# Side-chain replacements in a nanobody designed against YqfC

The target is the putative sporulation protein YqfC from Eubacteriales.

Target sequence: MNVPGDVLYGDVLVRLSGNREAIIENYKGILLYTPEEIAVACKKFTLRFCGEHMHIQYFSGSDMKVIGTIETITYVSNGDLCF

Starting nanobody, numbered sequentially: QVQLVESGGGLVQPGGSLRLSCAASGSRFIPIDMGWYRQAPGEQRESVASMDLLGNTNYADSVKGRFTISRDNAKNTVALQMNSLKPEDTAVYYCHAAYLYDGDEIDYWGQGTQVTVSS

Computed backbone of the complex, before any changes:
């Protein structure tokens, strides 16, 4: 299976470098931004990053980069954004 | 619908200070940029100060060193501390917020609050 999900379905892609860096592609918007919690709306769910000293290093209309100490990444059901 | 509500305007003497505040509501997203524009009668609306989600600020040259912008991302509020006010700062000040929705930037504006600097 060689076709990325974002090509077929517009799914979010997350690339991790250890627990210190995440690159998120194809996100829809930013719901919450604190050093301990970053929540990013996606097409089918919300990605919730929990950790310490986290911040967005850059963002654009389609990509963002989170740096810090990432402890958990959780898929949470979207409320208003998916319905 | 996103709504922006300004407060804190008024009449002040030259050299005085005012603090403007603006709260954004109606979206679950955090604005990627918030700031202030102003417009005096017969003039074009001009940018005064802005702060993006990352904390980067921009100020008009005419207000640098006198005005300070701050943001509270948890409350989706932006404030403008205006010190050393001059008569040329007299204008209607408009809150502005930009949101990113699936790659598209959408701008919203408040109704404005009057600031008058007069002796």
């Amino acid at each position: 299976m060689n076709v990325p999900g974002d090509v077929l379905y517009g799914d979010v892609l997350v690339r991790l470098s250890g627990n210190r860096e995440a690159i998120i592609e194809n996100y829809k918007g930013i719901l919450l931004y604190t050093p301990e919690e970053i929540a990013v709306a996606c097409k089918k769910f919300t990605l919730r990053f929990c950790g310490e000293h986290m911040h967005i290093q850059y963002f654009s209309g389609s990509d963002m980069k989170v740096i810090g100490t990432i402890e958990t990444i959780t898929y949470v059901s979207n409320g208003d954004l998916c319905f | 619908q996103v709504q922006l509500v300004e407060s804190g305007g008024g009449l002040v003497q030259p050299g005085g200070s005012l603090r403007l505040s603006c709260a954004a509501s109606g979206s679950r997203f955090i604005p990627i940029d918030m700031g202030w524009y102003r417009q005096a009668p017969g003039e074009q609306r001009e940018s005064v100060a802005s702060m993006d989600l990352l904390g980067n600020t921009n100020y008009a040259d005419s207000v640098k060193g006198r005005f300070t912008i701050s943001r509270d991302n948890a409350k989706n509020t932006v404030a403008l501390q205006m010190n050393s006010l001059k008569p040329e700062d007299t204008a209607v000040y408009y809150c502005h917020a930009a949101y990113l929705y699936d790659g598209d930037e959408i701008d919203y504006w408040g109704q404005g609050t009057q600031v008058t600097v007069s002796s």

All structures and binding effects reported here are computed, not measured.

Mutant 1. R28K, L100Y and G103L are made in the starting design, the first incumbent. Binder Arg28 in CDR1 only grazes the target; in CDR3, Leu100 rests against target Tyr27 and Gly61, and Gly103 forms a backbone hydrogen bond with Gly61. Once these replacements are introduced, the predicted interaction weakens. The new lysine stays peripheral, Tyr100 trades target Tyr27 for Phe59, and Leu103 contacts Gly61 and Ser62 without the hydrogen bond. Either CDR3 change could be responsible.

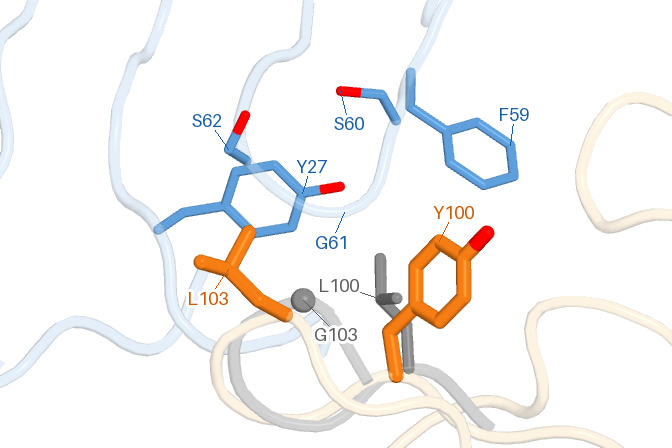
L100Y and G103L near target Tyr27, Phe59, Gly61 and Ser62, with old side chains gray, new ones orange and target residues blue. In every panel, a dashed line is a polar contact in that particular model; the discussion ignores those that don't recur across predictions.

Mutant 2. This combines I30V, L100R and D102Y. Binder Ile30 lies along target residues Ile30 to Tyr33, Leu100 meets target Tyr27 and Gly61, and Asp102 holds target Lys28 through a salt bridge and a backbone hydrogen bond. Relative to the incumbent, the mutant weakens the modelled association. Val30 covers less surface, and Arg100 swaps packing for a hydrogen bond to Gly61. Tyr102 keeps the backbone bond and reaches target Tyr9, Asn26, Tyr27 and Lys43, but this may not repay the lost salt bridge.

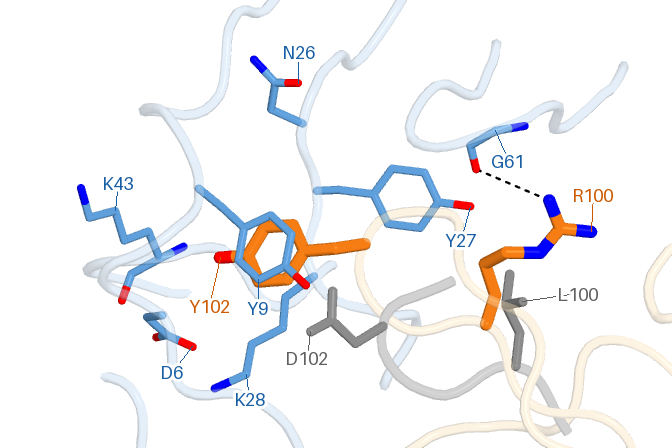
D102Y and L100R near target Tyr9, Tyr27, Lys28, Lys43 and Gly61.

Mutant 3. I30V is joined by Y99T and G103Q. Binder Ile30 contacts the target's Ile30 to Tyr33 strand, Tyr99 has no stable contact, and Gly103 bonds to the backbone of target Gly61. The mutant is predicted to bind better and becomes the incumbent. Val30 retains a backbone hydrogen bond with target Ile30 and touches Leu32, while Thr99 remains off the interface. Gln103 settles against target Gly61 and Ser62, and binder Asn73 and Tyr101 pick up target Tyr33 and Lys28, respectively. Other contacts lapse, and no single replacement can be credited.

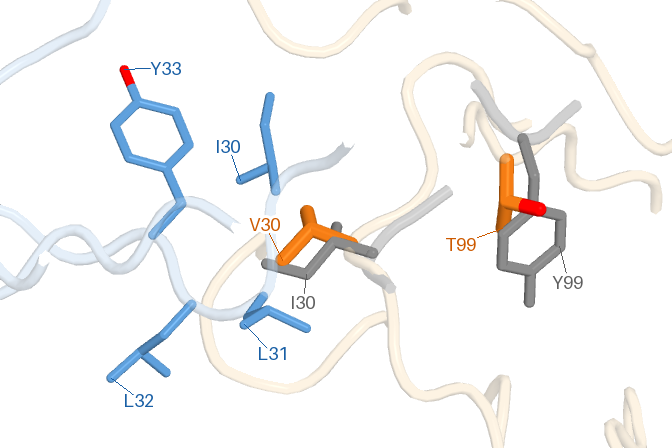
I30V and Y99T, shown with target Ile30, Leu31, Leu32 and Tyr33.

Mutant 4. F29Y and L54I alter binder Phe29, which covers target Gly29 and Leu31, and Leu54 in CDR2, which meets target Ile56 and Phe59. The pair is likely an improvement and is carried forward. Both new residues keep the same partners, so the contacts do not explain the gain.

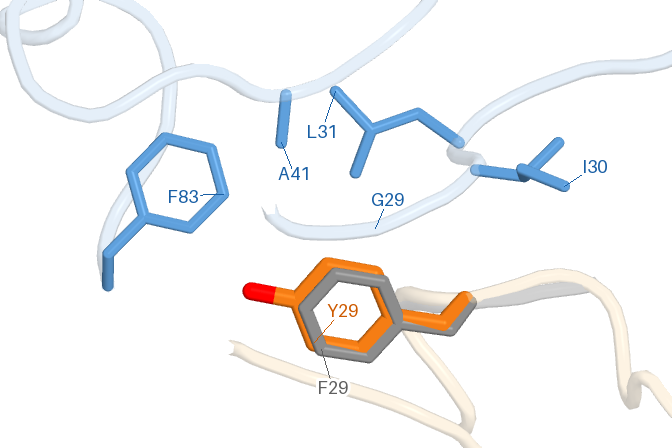
F29Y beside target Gly29, Leu31 and Ala41.

Mutant 5. R28K and V30F replace binder Arg28, which skims target Ile30 and Leu31, and Val30, which sits against target Ile30 and Leu32. With both introduced, the computed interaction persists essentially unaltered, and the incumbent stays. The lysine leans on target Leu31, while Phe30 keeps the backbone bond and exchanges Leu32 for Tyr33. This site appears to have room for a larger hydrophobic group.

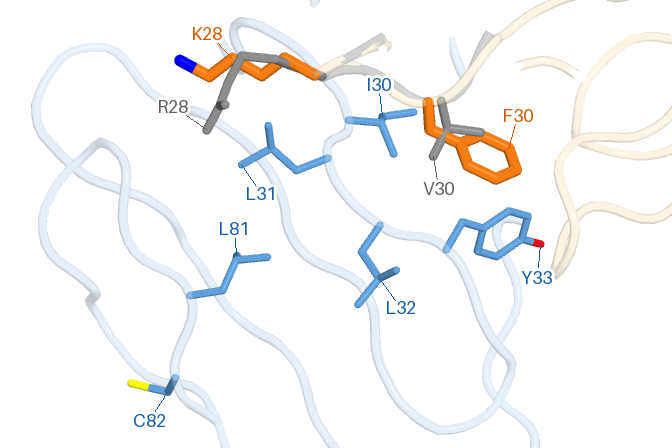
V30F and R28K along target Ile30, Leu31, Leu32 and Tyr33.

Mutant 6. Y29F, V30T and I32V all fall in CDR1. Binder Tyr29 contacts target Gly29 and Leu31, Val30 contacts target Ile30 and Leu32, and Ile32 contacts target Phe59. Compared with the incumbent, the set weakens the predicted association. Phe29 and Val32 retain their partners, but Thr30 keeps only the backbone bond. Threonine resembles valine with a hydroxyl in place of a methyl, which plausibly suits this hydrophobic strand less well.

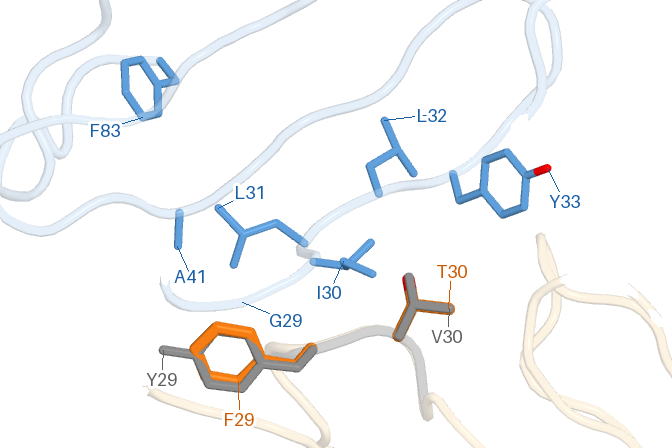
Y29F and V30T near target Gly29, Ile30, Leu31 and Leu32.

Mutant 7. Y29G and V30S replace the binder residues that cover target Gly29 through Leu32. This mutant is expected to bind far worse. Gly29 of the binder hardly reaches the target, Ser30 offers only its backbone bond, and Asn73 loses target Tyr33. Backbone pairing seems insufficient without nonpolar side chains around it.

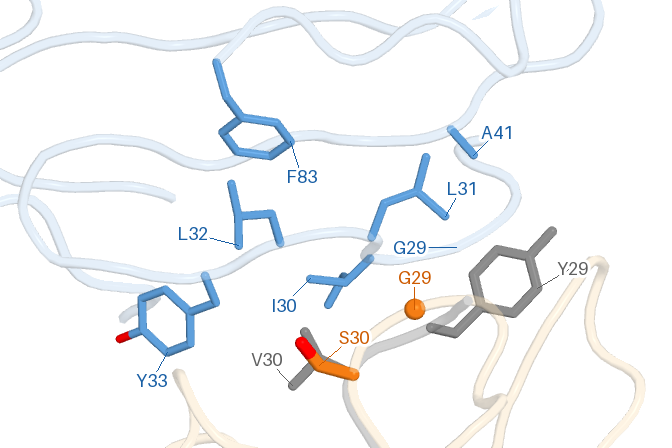
V30S and Y29G beside target Gly29, Ile30, Leu31 and Leu32.

Mutant 8. Y29H and Y101L change two binder tyrosines, one on target Gly29 and Leu31 and the other on target Lys28. The pair is likely a major setback. His29 retains only Leu31, and Leu101 merely brushes Lys28. The smaller, more polar histidine ring may cover the strand poorly, although its effect cannot be separated from that of Leu101.

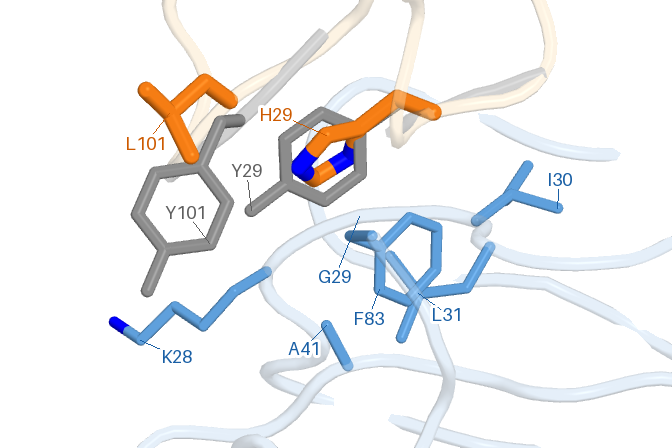
Y29H and Y101L near target Lys28, Gly29 and Leu31.

Mutant 9. L53N and Y101H replace binder Leu53 in CDR2, which lies against target Tyr33 and Phe59, and Tyr101, which lies against target Lys28. Once they are introduced, the predicted interaction weakens sharply. No reliable placement of the binder emerges, so new contacts cannot be assigned. A polar amide is probably a poor substitute for leucine beside aromatic rings.

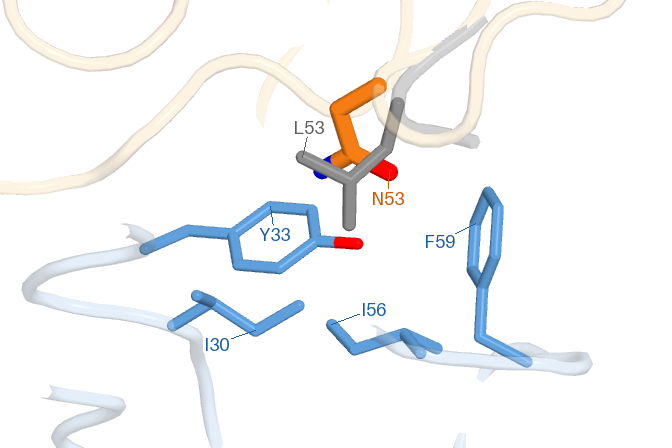
L53N, overlaid on the incumbent's pose, with target Ile30, Tyr33, Ile56 and Phe59.

Mutant 10. R28V and L53D alter binder Arg28, only loosely near target Ile30 and Leu31, and Leu53, the partner of target Tyr33 and Phe59. Relative to the incumbent, they greatly weaken the modelled association. The binding geometry is again uncertain. Burying a carboxylate against nonpolar residues is costly, which makes Asp53 the likelier cause.

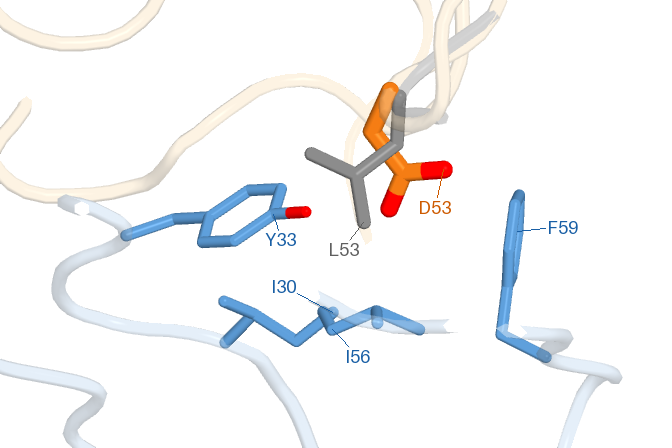
L53D, overlaid on the incumbent's pose, with target Ile30, Tyr33, Ile56 and Phe59.

Mutant 11. I54L and L100H replace binder Ile54, on target Ile56 and Phe59, and Leu100, on target Gly61. The mutant is predicted to bind worse. Leu54 keeps the same neighbours, His100 moves to target Tyr27 and Phe59 and hydrogen-bonds to the tyrosine, and binder Gln103 loses Ser62. The new bond may not compensate for leaving Gly61, and undoing L54I may also contribute.

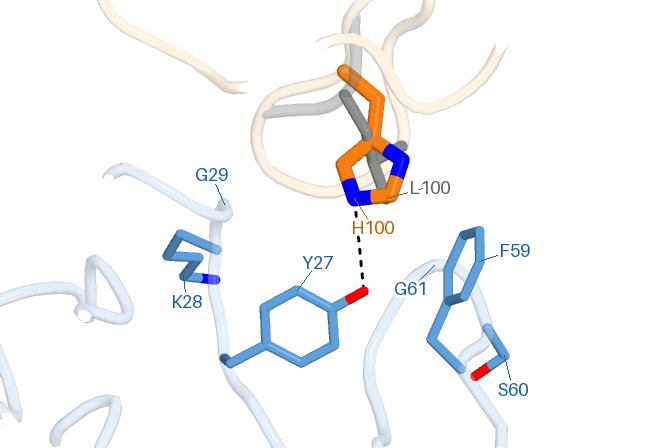
L100H among target Tyr27, Phe59 and Gly61.

Mutant 12. L53S and Q103S shorten binder Leu53, which meets target Tyr33 and Phe59, and Gln103, which meets target Ser62. The pair is likely a severe setback. The binder docks differently, with Ser53 bonding to the backbone of target Ile30 and Ser103 drifting near Lys43 and Lys44. Together with mutants 9 and 10, this suggests that a hydrophobic residue 53 anchors the pose, though each of these carries a second replacement.

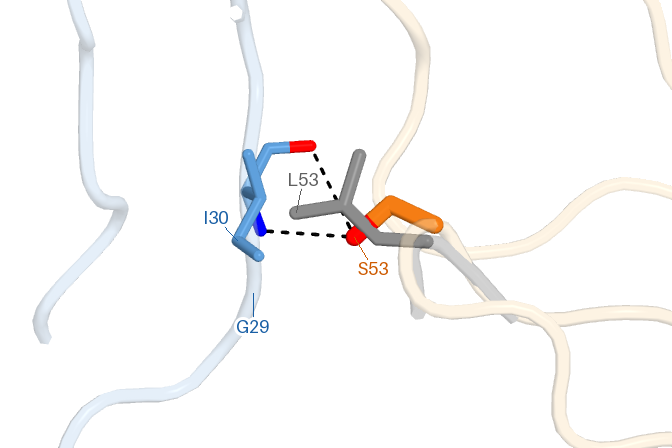
L53S, with the incumbent overlaid on the mutant's pose, near target Gly29 and Ile30.

Mutant 13. P31Y and D104K change binder Pro31 in CDR1 and Asp104 in CDR3, neither of which has a stable target contact. With these in place, the computed interaction strengthens, and the mutant becomes the incumbent. Neither new residue engages the target, and binder Asn73 loses target Tyr33. The contacts do not account for the gain; loop shape or overall charge might.

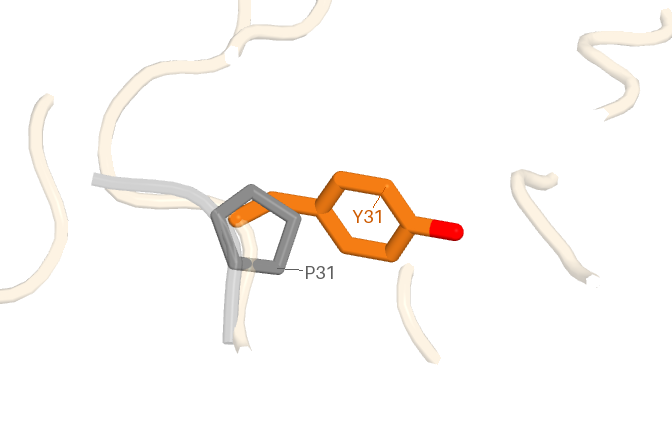
P31Y, with no target residue close enough to be drawn.

Mutant 14. Y31P, I54L and L100I replace binder Tyr31, which is off the interface, Ile54, on target Ile56 and Phe59, and Leu100, here on target Tyr27 and Gly61. Against the incumbent, they weaken the predicted association. Pro31 stays out of contact, Leu54 adds target Gln57, Ile100 loses Tyr27, and Asn73 regains target Tyr33. Two of the replacements undo parts of earlier gains, so isoleucine's different branching at position 100 is only one possible cause.

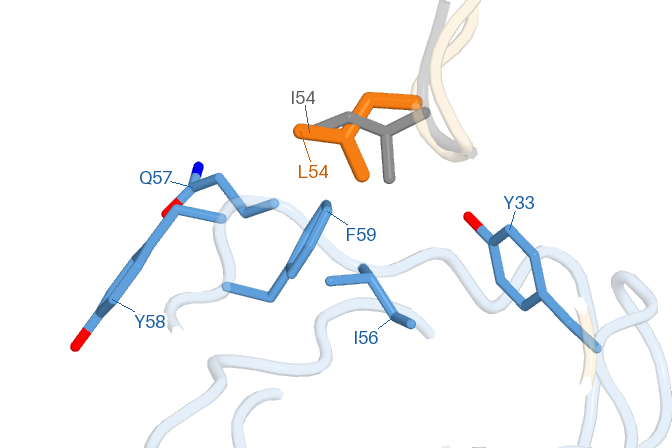
I54L beside target Ile56, Gln57 and Phe59.

Mutant 15. Y29F, D33E and Y101I alter binder Tyr29, on target Gly29 and Leu31, Asp33, which has no stable contact, and Tyr101, on target Lys28. The mutant is expected to bind better and takes over as incumbent. Glu33 remains uninvolved, but the target's C-terminal tail joins the interface. Binder Phe29 adds Leu81 and Phe83, Ile101 meets Phe83, and Arg28 lies on Leu81 and forms a salt bridge with Asp80. Recruiting the tail probably explains the gain. Y29F did not do this in mutant 6, so the combination seems to matter.

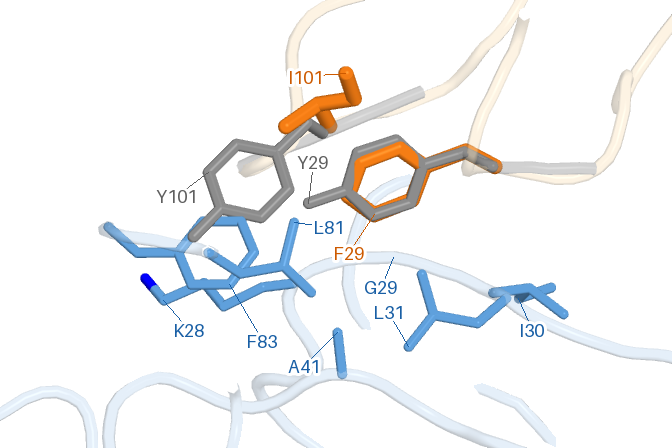
Y29F and Y101I near target Lys28, Gly29, Leu31, Leu81 and Phe83.

Mutant 16. F29L, V30I and D102N replace binder Phe29, which links target Gly29 and Leu31 to the tail, Val30, on target Ile30 and Leu32, and Asp102, salt-bridged to target Lys28. The set is likely a large setback. Leu29 finds no lasting contact, and binder Arg28 and Ile101 release the tail. Asn102 keeps only the backbone bond, while binder Ile30 still packs but loses its own. New contacts from binder Leu100 and Gln103 around target Tyr27 apparently cannot offset losing the aromatic ring and the charge pairs.

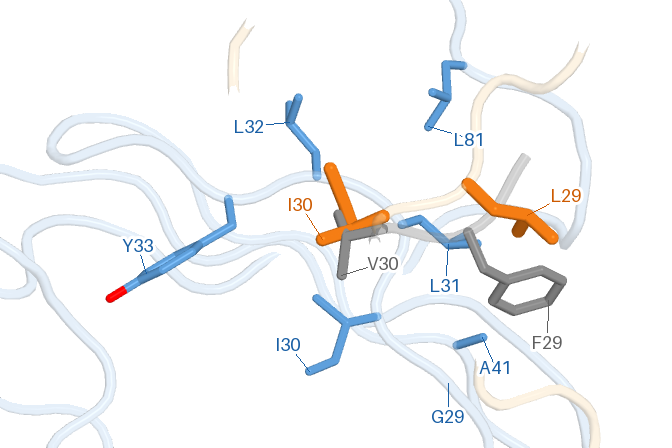
V30I and F29L near target Gly29, Ile30, Leu31, Leu32 and Leu81.

Mutant 17. R28M and D52I replace binder Arg28, which engages target Asp80 and Leu81, and Asp52 in CDR2, which rests on target Phe59. Once both are introduced, the predicted interaction weakens greatly. Met28 turns to target Leu31, Ile52 has no stable contact, and binder Phe29 and Ile101 lose the tail. Arg28, replaceable in mutant 5, may matter once it can pair with Asp80, although D52I could share responsibility.

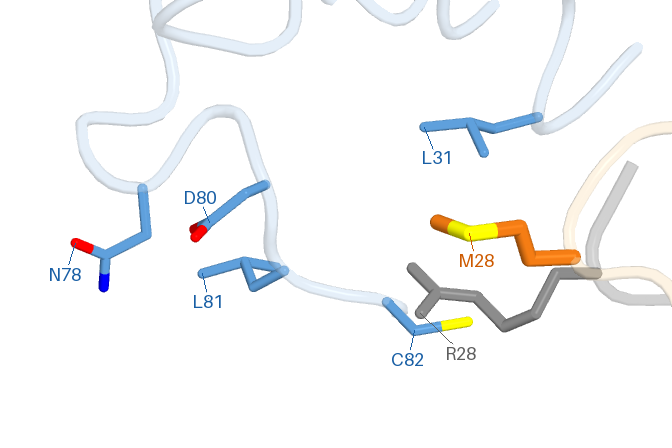
R28M near target Leu31, Asp80 and Leu81.

The best design overall is mutant 15, which has a confidently modelled interface and is predicted to bind far better than the start. It carries I30V, P31Y, D33E, L54I, Y99T, Y101I, G103Q and D104K, with position 29 returned to phenylalanine.

Final sequence: QVQLVESGGGLVQPGGSLRLSCAASGSRFVYIEMGWYRQAPGEQRESVASMDLIGNTNYADSVKGRFTISRDNAKNTVALQMNSLKPEDTAVYYCHAATLIDQKEIDYWGQGTQVTVSS

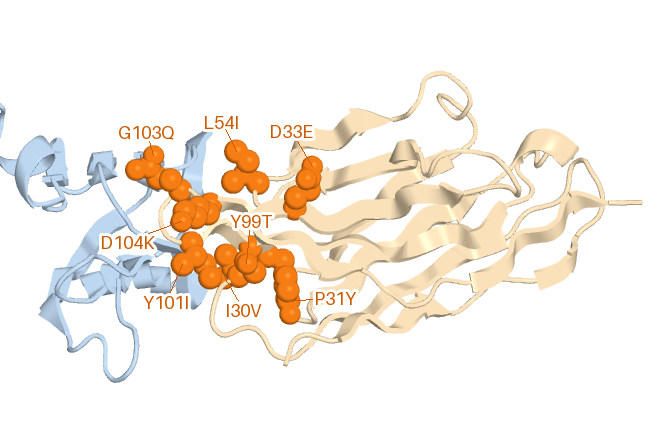
The final complex, with the target pale blue, the binder pale orange and side chains that differ from the start as orange spheres.

For this target, the predictions favor hydrophobic coverage of two patches, supported by specific charge pairs. On the strand from target Gly29 to Leu32, they favor phenylalanine or tyrosine at binder position 29 and a nonpolar residue such as valine at 30, backbone-bonded to target Ile30. Around target Tyr33, Ile56 and Phe59, they favor binder Ile32, Leu53 and Ile54, with Asp52 retained. In CDR3, the preferred arrangement pairs Asp102 with target Lys28 and places Leu100 and Gln103 at the Gly61 and Ser62 loop. Binder Arg28, Phe29 and Ile101 together extend the interface to Asp80, Leu81 and Phe83 in the target's tail.

The predictions disfavor polar or charged residues at binder position 53, small polar residues at 30, glycine, histidine or leucine at 29, and every tested substitute for Leu100. They also disfavor removing the charge at 102, or at 28 once the tail is engaged. Because every mutant combines replacements, these preferences are inferred from recurring patterns and are not isolated effects.